Edits to a minibinder against a bacterial phenylacetic acid degradation-related protein

Target, phenylacetic acid degradation-related protein: MHRIVSEHEERRPRIEAAEFEALIHQTIPLTRILPFRVQELDWGSATIRLLFSDQQLRAGGTINGPTMMTLADTALYAAVLTRIGMEPLAVTSDLTIHFLRKPEPRDLIGRATVLRAGRRIAVGTIEISSVDGPLVAHATGSYALP

Starting binder: DPDNDPNVVTIVRVELGGERFSIHLNAEPIKVFRSGRSLPPSDVTPADEAEAEAYLARLEAAAKDREAMKALIRELERNPNAKVKIWRIRR

In silico complex, binder last:
Amino acid sequence: MHRIVSEHEERRPRIEAAEFEALIHQTIPLTRILPFRVQELDWGSATIRLLFSDQQLRAGGTINGPTMMTLADTALYAAVLTRIGMEPLAVTSDLTIHFLRKPEPRDLIGRATVLRAGRRIAVGTIEISSVDGPLVAHATGSYALP
Amino acid sequence: DPDNDPNVVTIVRVELGGERFSIHLNAEPIKVFRSGRSLPPSDVTPADEAEAEAYLARLEAAAKDREAMKALIRELERNPNAKVKIWRIRR
Repeated sequence: MHRIVSEHEERRPRIEAAEFEALIHQTIPLTRILPFRVQELDWGSATIRLLFSDQQLRAGGTINGPTMMTLADTALYAAVLTRIGMEPLAVTSDLTIHFLRKPEPRDLIGRATVLRAGRRIAVGTIEISSVDGPLVAHATGSYALP
Repeated sequence: DPDNDPNVVTIVRVELGGERFSIHLNAEPIKVFRSGRSLPPSDVTPADEAEAEAYLARLEAAAKDREAMKALIRELERNPNAKVKIWRIRR
């Protein structure tokens, strides 16, 4: 058994973009009002675009905190599934977010990276930016693995 | 019957012949995805590859016929060369 060949094949994402979108659309009703699009999946990372909707706004006209938390969680979920494949019952264990700027009413980009994936827990970080704009939030979180 | 409950989503994962597929039974039409490899190419024989390709073609052909798809999944569950996992998720 050749280790280099095995590692190369194991480092390809174990879930495809369309597969992940189908999973969350079919199993998570909130996606009916939070339209996520996968922009990129790599081994242990995901870039998710949230299309803007006025349902995301708070008083004052900026995107609300819960919307950003949902994007962070969704991006981390995608990143984790690139490592472990189709595992719909993996669940968030914790998510800590720091809101750095009030996001203007436009699309958001969530970029998640897995820092460690053990047998039962995966840990990662998430950066949220306005599309073509600044970083608006940073999060860390973990997923309990089946 | 959970397979006919509109509040239950059924997702099936099949590993066969070194390939991994997923089937989303509640999509219209039913969606079949290739989810990468479950074994390195060096661990897979031409017969394994042929079996996987044949089943993939049958899965894709059944995408518009829910009962045909269910029957094919039951056939795969009985196939000793296949690993099948089914999730039934209430939403």

All structures and binding effects described here were predicted by computation, not measured in a laboratory.

1. N26A shortened a binder loop residue that only grazed the target's Gln26. The variant's predicted binding paralleled that of the starting design, which remained the template. Ala26 grazed the same glutamine, suggesting that the asparagine's amide had contributed little.

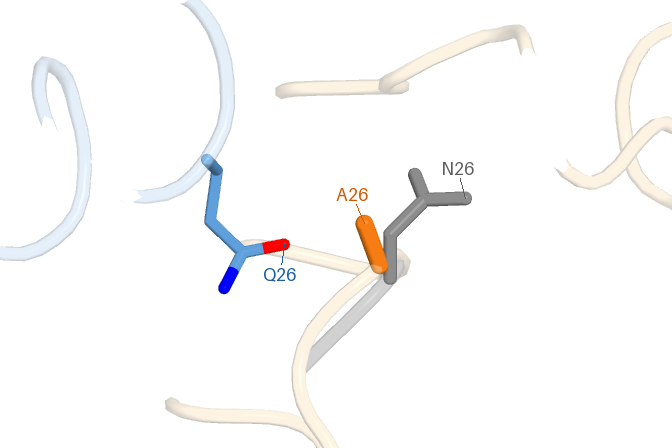
N26A near the target's Gln26, with the old side chain in gray, the new one in orange and target residues in blue. These views use one predicted model apiece and draw its polar contacts as dashes; a bond that most other predictions lack is treated as absent in the text.

2. N26A/A63L added an edit at the binder's Ala63, a loop residue without steady target contact. According to the structural model, the pair increased binding, and it became the template. The binder's Lys85 gained a salt bridge to the target's Glu87, and its Ile89 reached the target's Leu89. Since N26A alone had been neutral, A63L probably mattered, but Leu63 made no steady contact that would explain how.

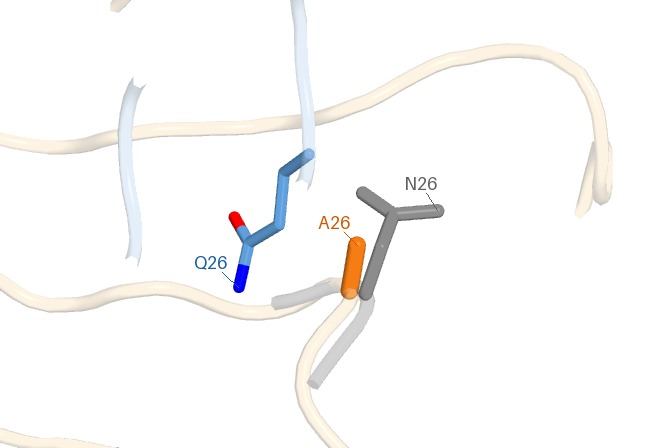
N26A beside the target's Gln26.

3. S22A/P40M removed the binder's Ser22 hydroxyl, hydrogen-bonded to the target's Glu19, and replaced a loop proline that brushed the target's Glu9 and Glu10. Per the model, binding moved sharply downward, and the binder could not be placed reliably. Alanine cannot supply that hydrogen bond, although losing the rigid proline may also have counted.

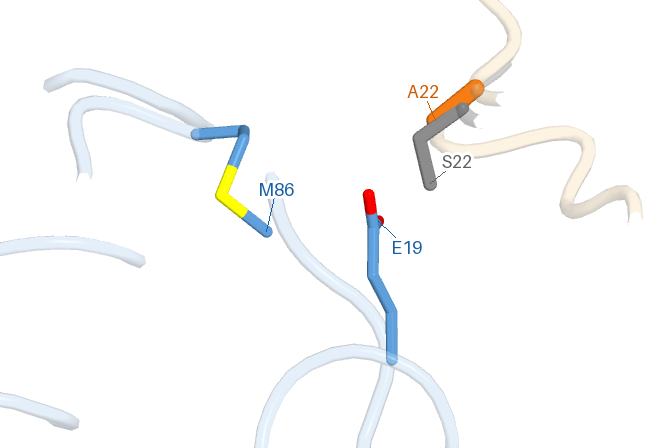
S22A with the target's Glu19 and Met86.

4. R13N/P40I changed the same proline and the binder's Arg13, a strand residue that hydrogen-bonded to the target's Met86 backbone and formed a salt bridge with its Glu87. The predicted effect on binding was severely detrimental, leaving the docking uncertain. Asparagine lacks arginine's reach and charge, but either edit could have been responsible.

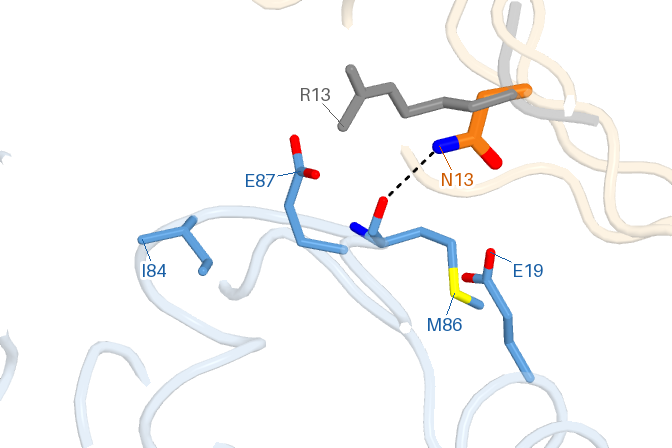
R13N with the target's Glu19, Ile84, Met86 and Glu87.

5. S35E replaced the binder's other serine hydrogen-bonded to the target's Glu19, on the third strand. For this binder, the edit greatly hindered predicted binding, and no dependable complex emerged. Putting a longer, negatively charged side chain beside a glutamate probably exchanged a hydrogen bond for repulsion and crowding.

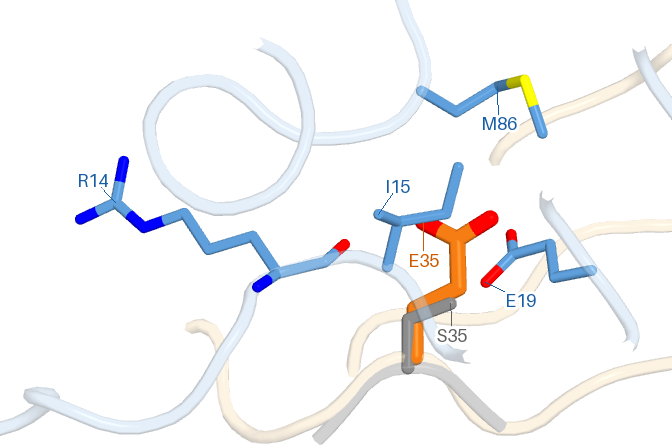
S35E overlaid on the template's pose, with the target's Arg14, Ile15, Glu19 and Met86.

6. R13H/F33H altered the binder's Arg13 and its Phe33, a strand residue lying against Ala18, Glu19 and Ala22 of a target helix. Once these edits were introduced, the design became a far weaker binder in the model, with no trustworthy placement. Histidine is short and mostly uncharged, so it may have replaced neither the salt bridge nor the broad nonpolar ring.

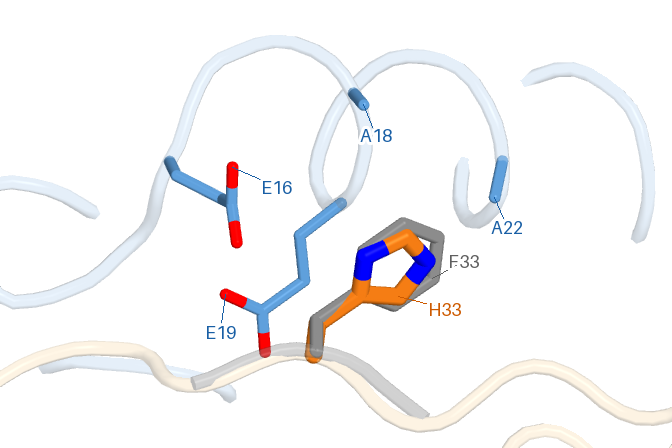
F33H overlaid on the template's pose, with the target's Glu16, Ala18, Glu19 and Ala22.

7. F33N/L39M changed that phenylalanine again, along with a binder loop leucine at the fringe of the target's Glu10. The variant's predicted binding fell far below the template's, and its position was unresolved. A small polar amide would cover the target's alanines poorly, though L39M was not tested separately.

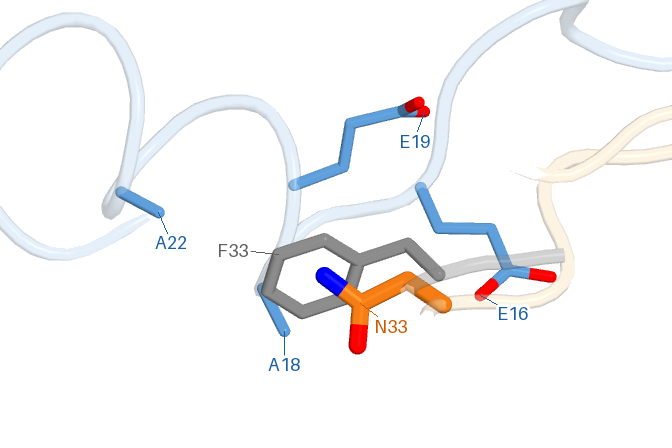
F33N with the target's Glu16, Ala18, Glu19 and Ala22.

8. R34Q removed the charge from a binder strand residue that only skimmed the target's Glu16. According to the structural model, it left binding essentially unaffected and was not kept. Gln34 skimmed the same glutamate, while the binder's His24 picked up contacts with the target's Ala22 and Leu23. The arginine's charge appeared dispensable.

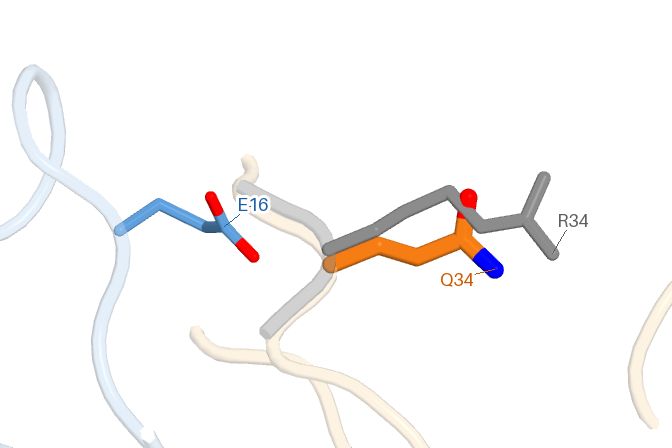
R34Q near the target's Glu16.

9. A26G/P41M edited two binder loop residues: Ala26, marginally touching the target's Gln26, and Pro41, which had no lasting contact in the template. Per the model, binding dropped steeply, with no credible docking. Lost contacts hardly explain this, but adding glycine and removing proline could both have loosened the backbone.

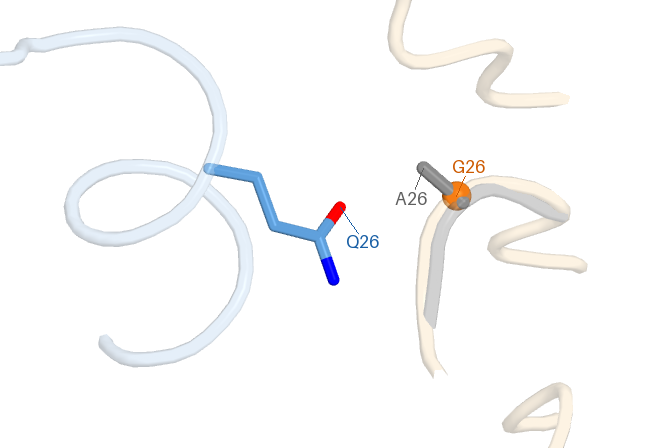
A26G overlaid on the template's pose, near the target's Gln26.

10. S35Y/P41N replaced that proline and the binder's Ser35, a hydrogen-bond partner of the target's Glu19. The computed effect on binding was strongly detrimental, and the arrangement of the complex was uncertain. Tyrosine keeps a hydroxyl but holds it much farther from the backbone. Together with S35E, this suggested limited room at position 35, although P41N may have contributed.

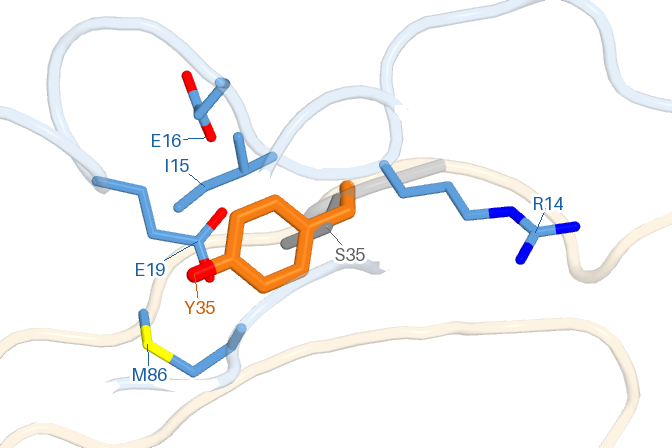
S35Y overlaid on the template's pose, with the target's Arg14, Ile15, Glu16, Glu19 and Met86.

11. F33R/W87E put charges in place of two binder aromatics: Phe33, against the target helix, and Trp87, which spread across the target's loop from Met86 to Leu89. The pair badly hindered predicted binding, and the model found no convincing fit. Two large nonpolar surfaces were gone, and the new glutamate may also have repelled the target's Glu87.

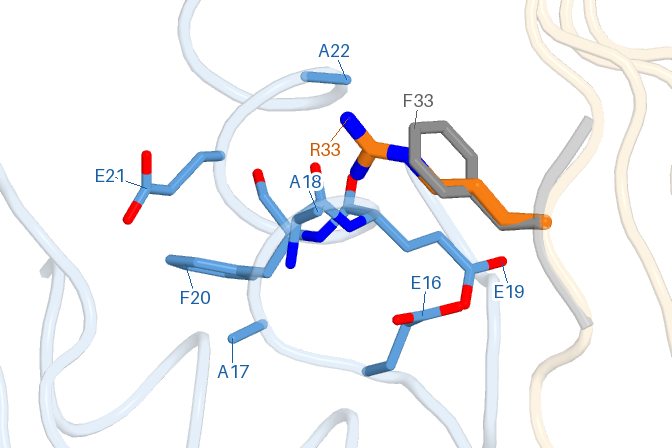
F33R overlaid on the template's pose, with the target's residues Glu16 through Ala22.

12. R13K/F33R combined the same replacement of the binder's helix-facing Phe33 with a lysine for Arg13, the partner of the target's Met86 and Glu87. With these edits, the design became a much weaker predicted binder whose placement was unclear. Lysine preserves charge but not arginine's forked hydrogen-bonding group. F33R might also have been enough, so the two effects could not be separated.

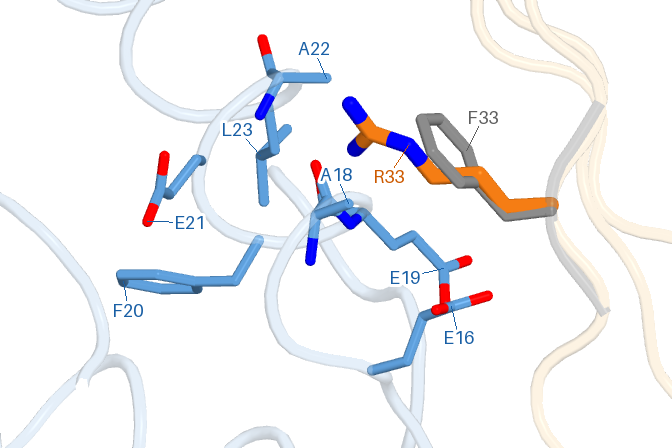
F33R overlaid on the template's pose, with nearby target residues including Ala18, Glu19, Ala22 and Leu23.

13. H24F replaced a histidine on the binder's second strand that, in the template, rested against the target's Gln26 and hydrogen-bonded to it. The variant far outperformed the template in predicted binding and took its place. Phe24 nestled against the target's Glu19, Ala22, Leu23 and Met86. Covering this largely nonpolar patch was apparently worth more than the lost hydrogen bond.

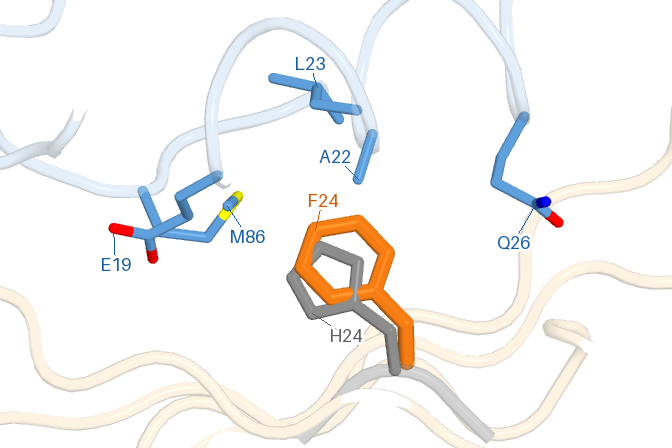
H24F with the target's Glu19, Ala22, Leu23, Gln26 and Met86.

14. F24Y/R34M added a hydroxyl to the binder's ring on that patch and replaced Arg34, at the edge of the target's Glu16. According to the structural model, binding decreased greatly. The binder shifted, Tyr24 lost touch with the target's Met86, and Met34 met the target's Arg3. The hydroxyl may have suited the nonpolar patch poorly, but R34M could also have driven the shift.

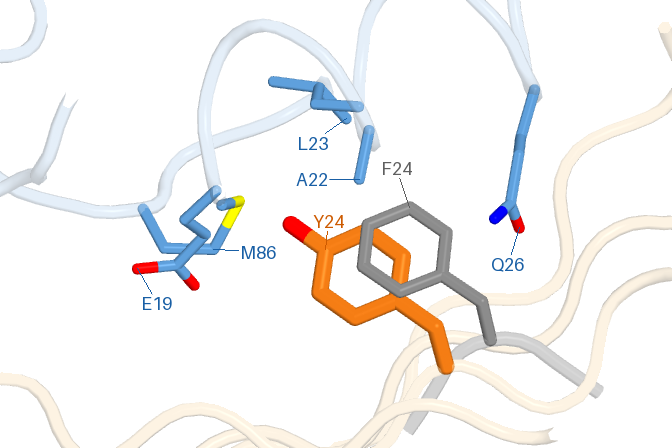
F24Y with the target's Glu19, Ala22, Leu23, Gln26 and Met86.

15. R13E/R34K reversed the charge of the binder's Arg13, salt-bridged to the target's Glu87, and made a conservative swap at Arg34 near the target's Glu16. Per the model, binding moved far downward, without a reliable complex. Since position 34 had tolerated glutamine, repulsion between the new glutamate and the target's Glu87 was the likelier cause.

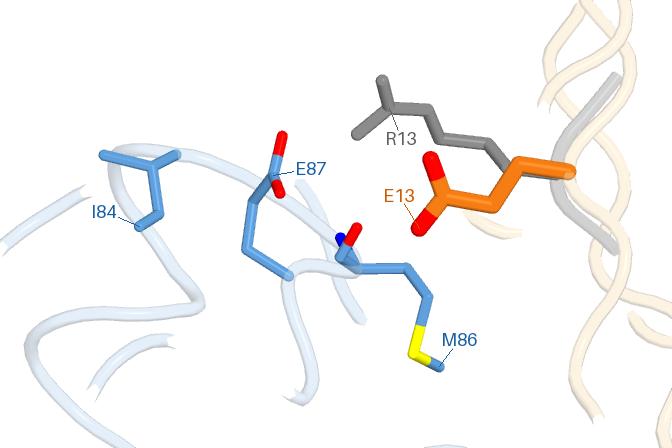
R13E overlaid on the template's pose, with the target's Ile84, Met86 and Glu87.

16. I11M/A27L changed the binder's Ile11, a strand residue against the target's Met86, and Ala27, a loop residue just reaching the target's Gln26. The predicted effect on binding was detrimental. Met11 additionally reached the target's Leu23 and Pro88, and Leu27 leaned on its Gln26. However, the binder's Ser35 lost its hydrogen bond to the target's Glu19, and Trp87 lost contact with the target's Met86. The new contacts may have come at the expense of more useful ones.

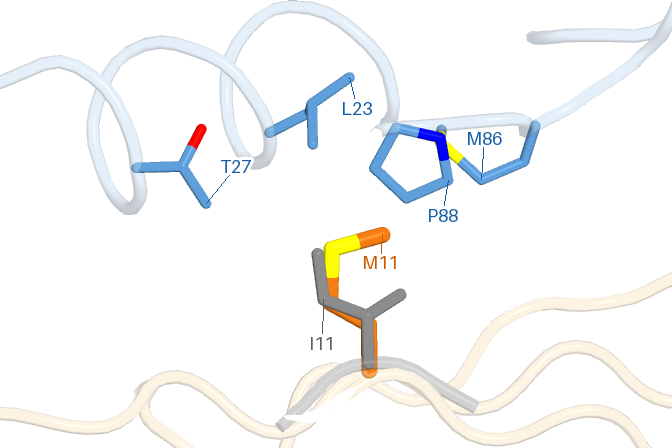
I11M with the target's Leu23, Thr27, Met86 and Pro88.

17. F24M/L39K replaced the binder's Phe24, on the target's Glu19, Ala22, Leu23 and Met86, and its Leu39, now without steady contact. For this binder, the pair helped predicted binding and became the template. Met24 kept all those contacts except Met86, while the binder's Ile11 reached the target's Pro88 and its Ile89 the target's Thr27. Flexible methionine may have let these neighbors settle closer. Lys39 made no steady contact, but neither edit could be credited alone.

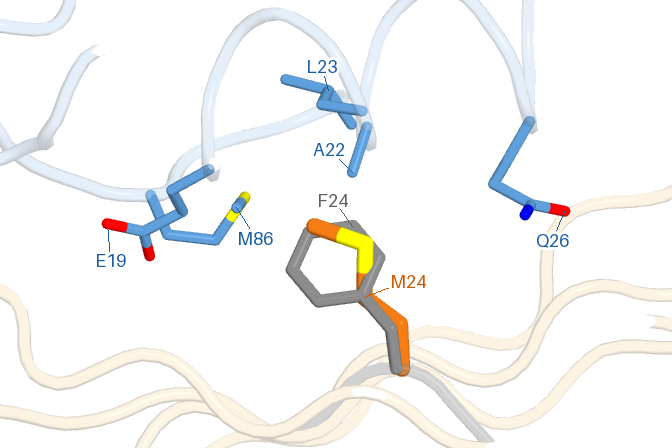
F24M with the target's Glu19, Ala22, Leu23, Gln26 and Met86.

18. E28I/R34A replaced the binder's loop residue Glu28, hydrogen-bonded to the target's His25 and Gln26, and trimmed Arg34 beside the target's Glu16. Once these edits were introduced, the design became a weaker predicted binder. Ile28 had no stable contact, while Ala34 still brushed the glutamate. Losing the hydrogen bonds was the more plausible cost, though it was not isolated.

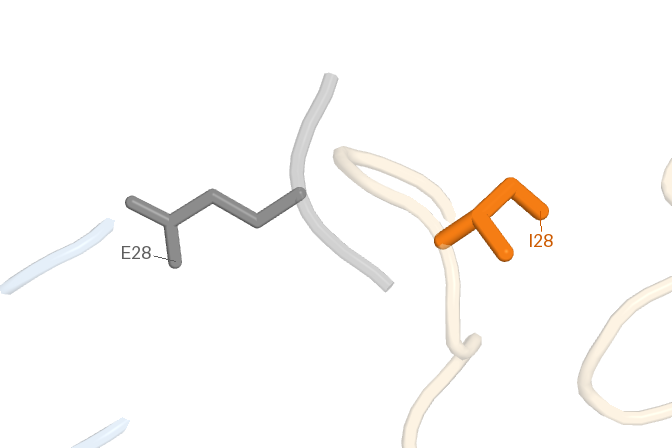
E28I with the template overlaid on the variant's pose and no target residue close enough to draw.

19. M24L/I89H changed the binder's Met24, against the target's Glu19, Ala22 and Leu23, and Ile89, a strand residue against the target's Thr27, Pro88 and Leu89. The variant's computed binding greatly underperformed the template's, and its docking was indeterminate. Polar histidine may have suited that mostly nonpolar surface poorly, or branched leucine may have fitted less well than methionine.

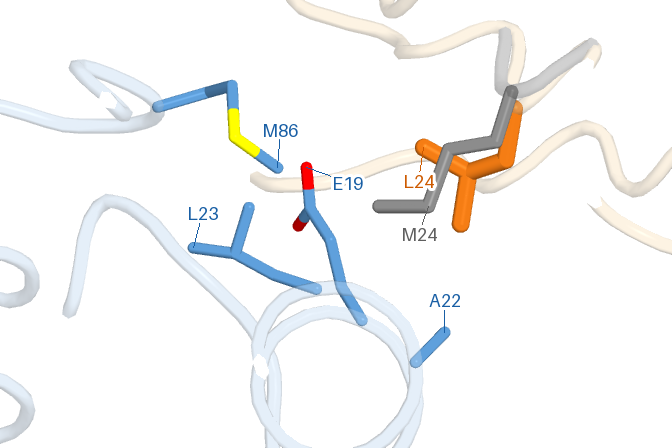
M24L overlaid on the template's pose, with the target's Glu19, Ala22, Leu23 and Met86.

The best design was variant 17, carrying H24M/N26A/L39K/A63L. Its predicted binding was far better than the starting design's, and its interface was modelled with confidence.

Final binder: DPDNDPNVVTIVRVELGGERFSIMLAAEPIKVFRSGRSKPPSDVTPADEAEAEAYLARLEAALKDREAMKALIRELERNPNAKVKIWRIRR

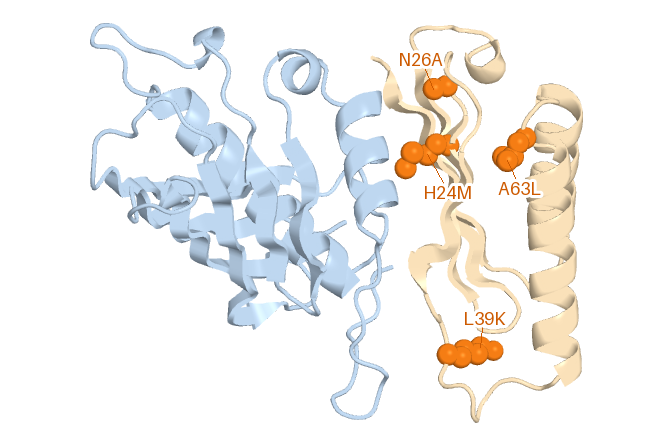
The final complex, with the target in pale blue, the binder in pale orange and side chains that differ from the start as orange spheres.

The predictions favored a binder that covered both the target's helix around Ala22 and its loop from Met86 to Leu89 with nonpolar side chains. The clearest gain came at binder position 24, where phenylalanine surpassed histidine, and methionine served well alongside Lys39. The binder's Phe33 also covered the helix, while Ile11, Trp87 and Ile89 covered the loop.

Around this core, the models favored well-placed polar partners: small serines at binder positions 22 and 35 for the target's Glu19, arginine at 13 for its Met86 backbone and Glu87, and glutamate at 28 for its His25 and Gln26. They argued most directly against glutamate at binder position 35. With less certainty, because those edits came in pairs, they also disfavored replacing Arg13, putting polar or charged residues at 33, 87 or 89, using tyrosine at 24, and removing the binder's loop prolines at 40 and 41.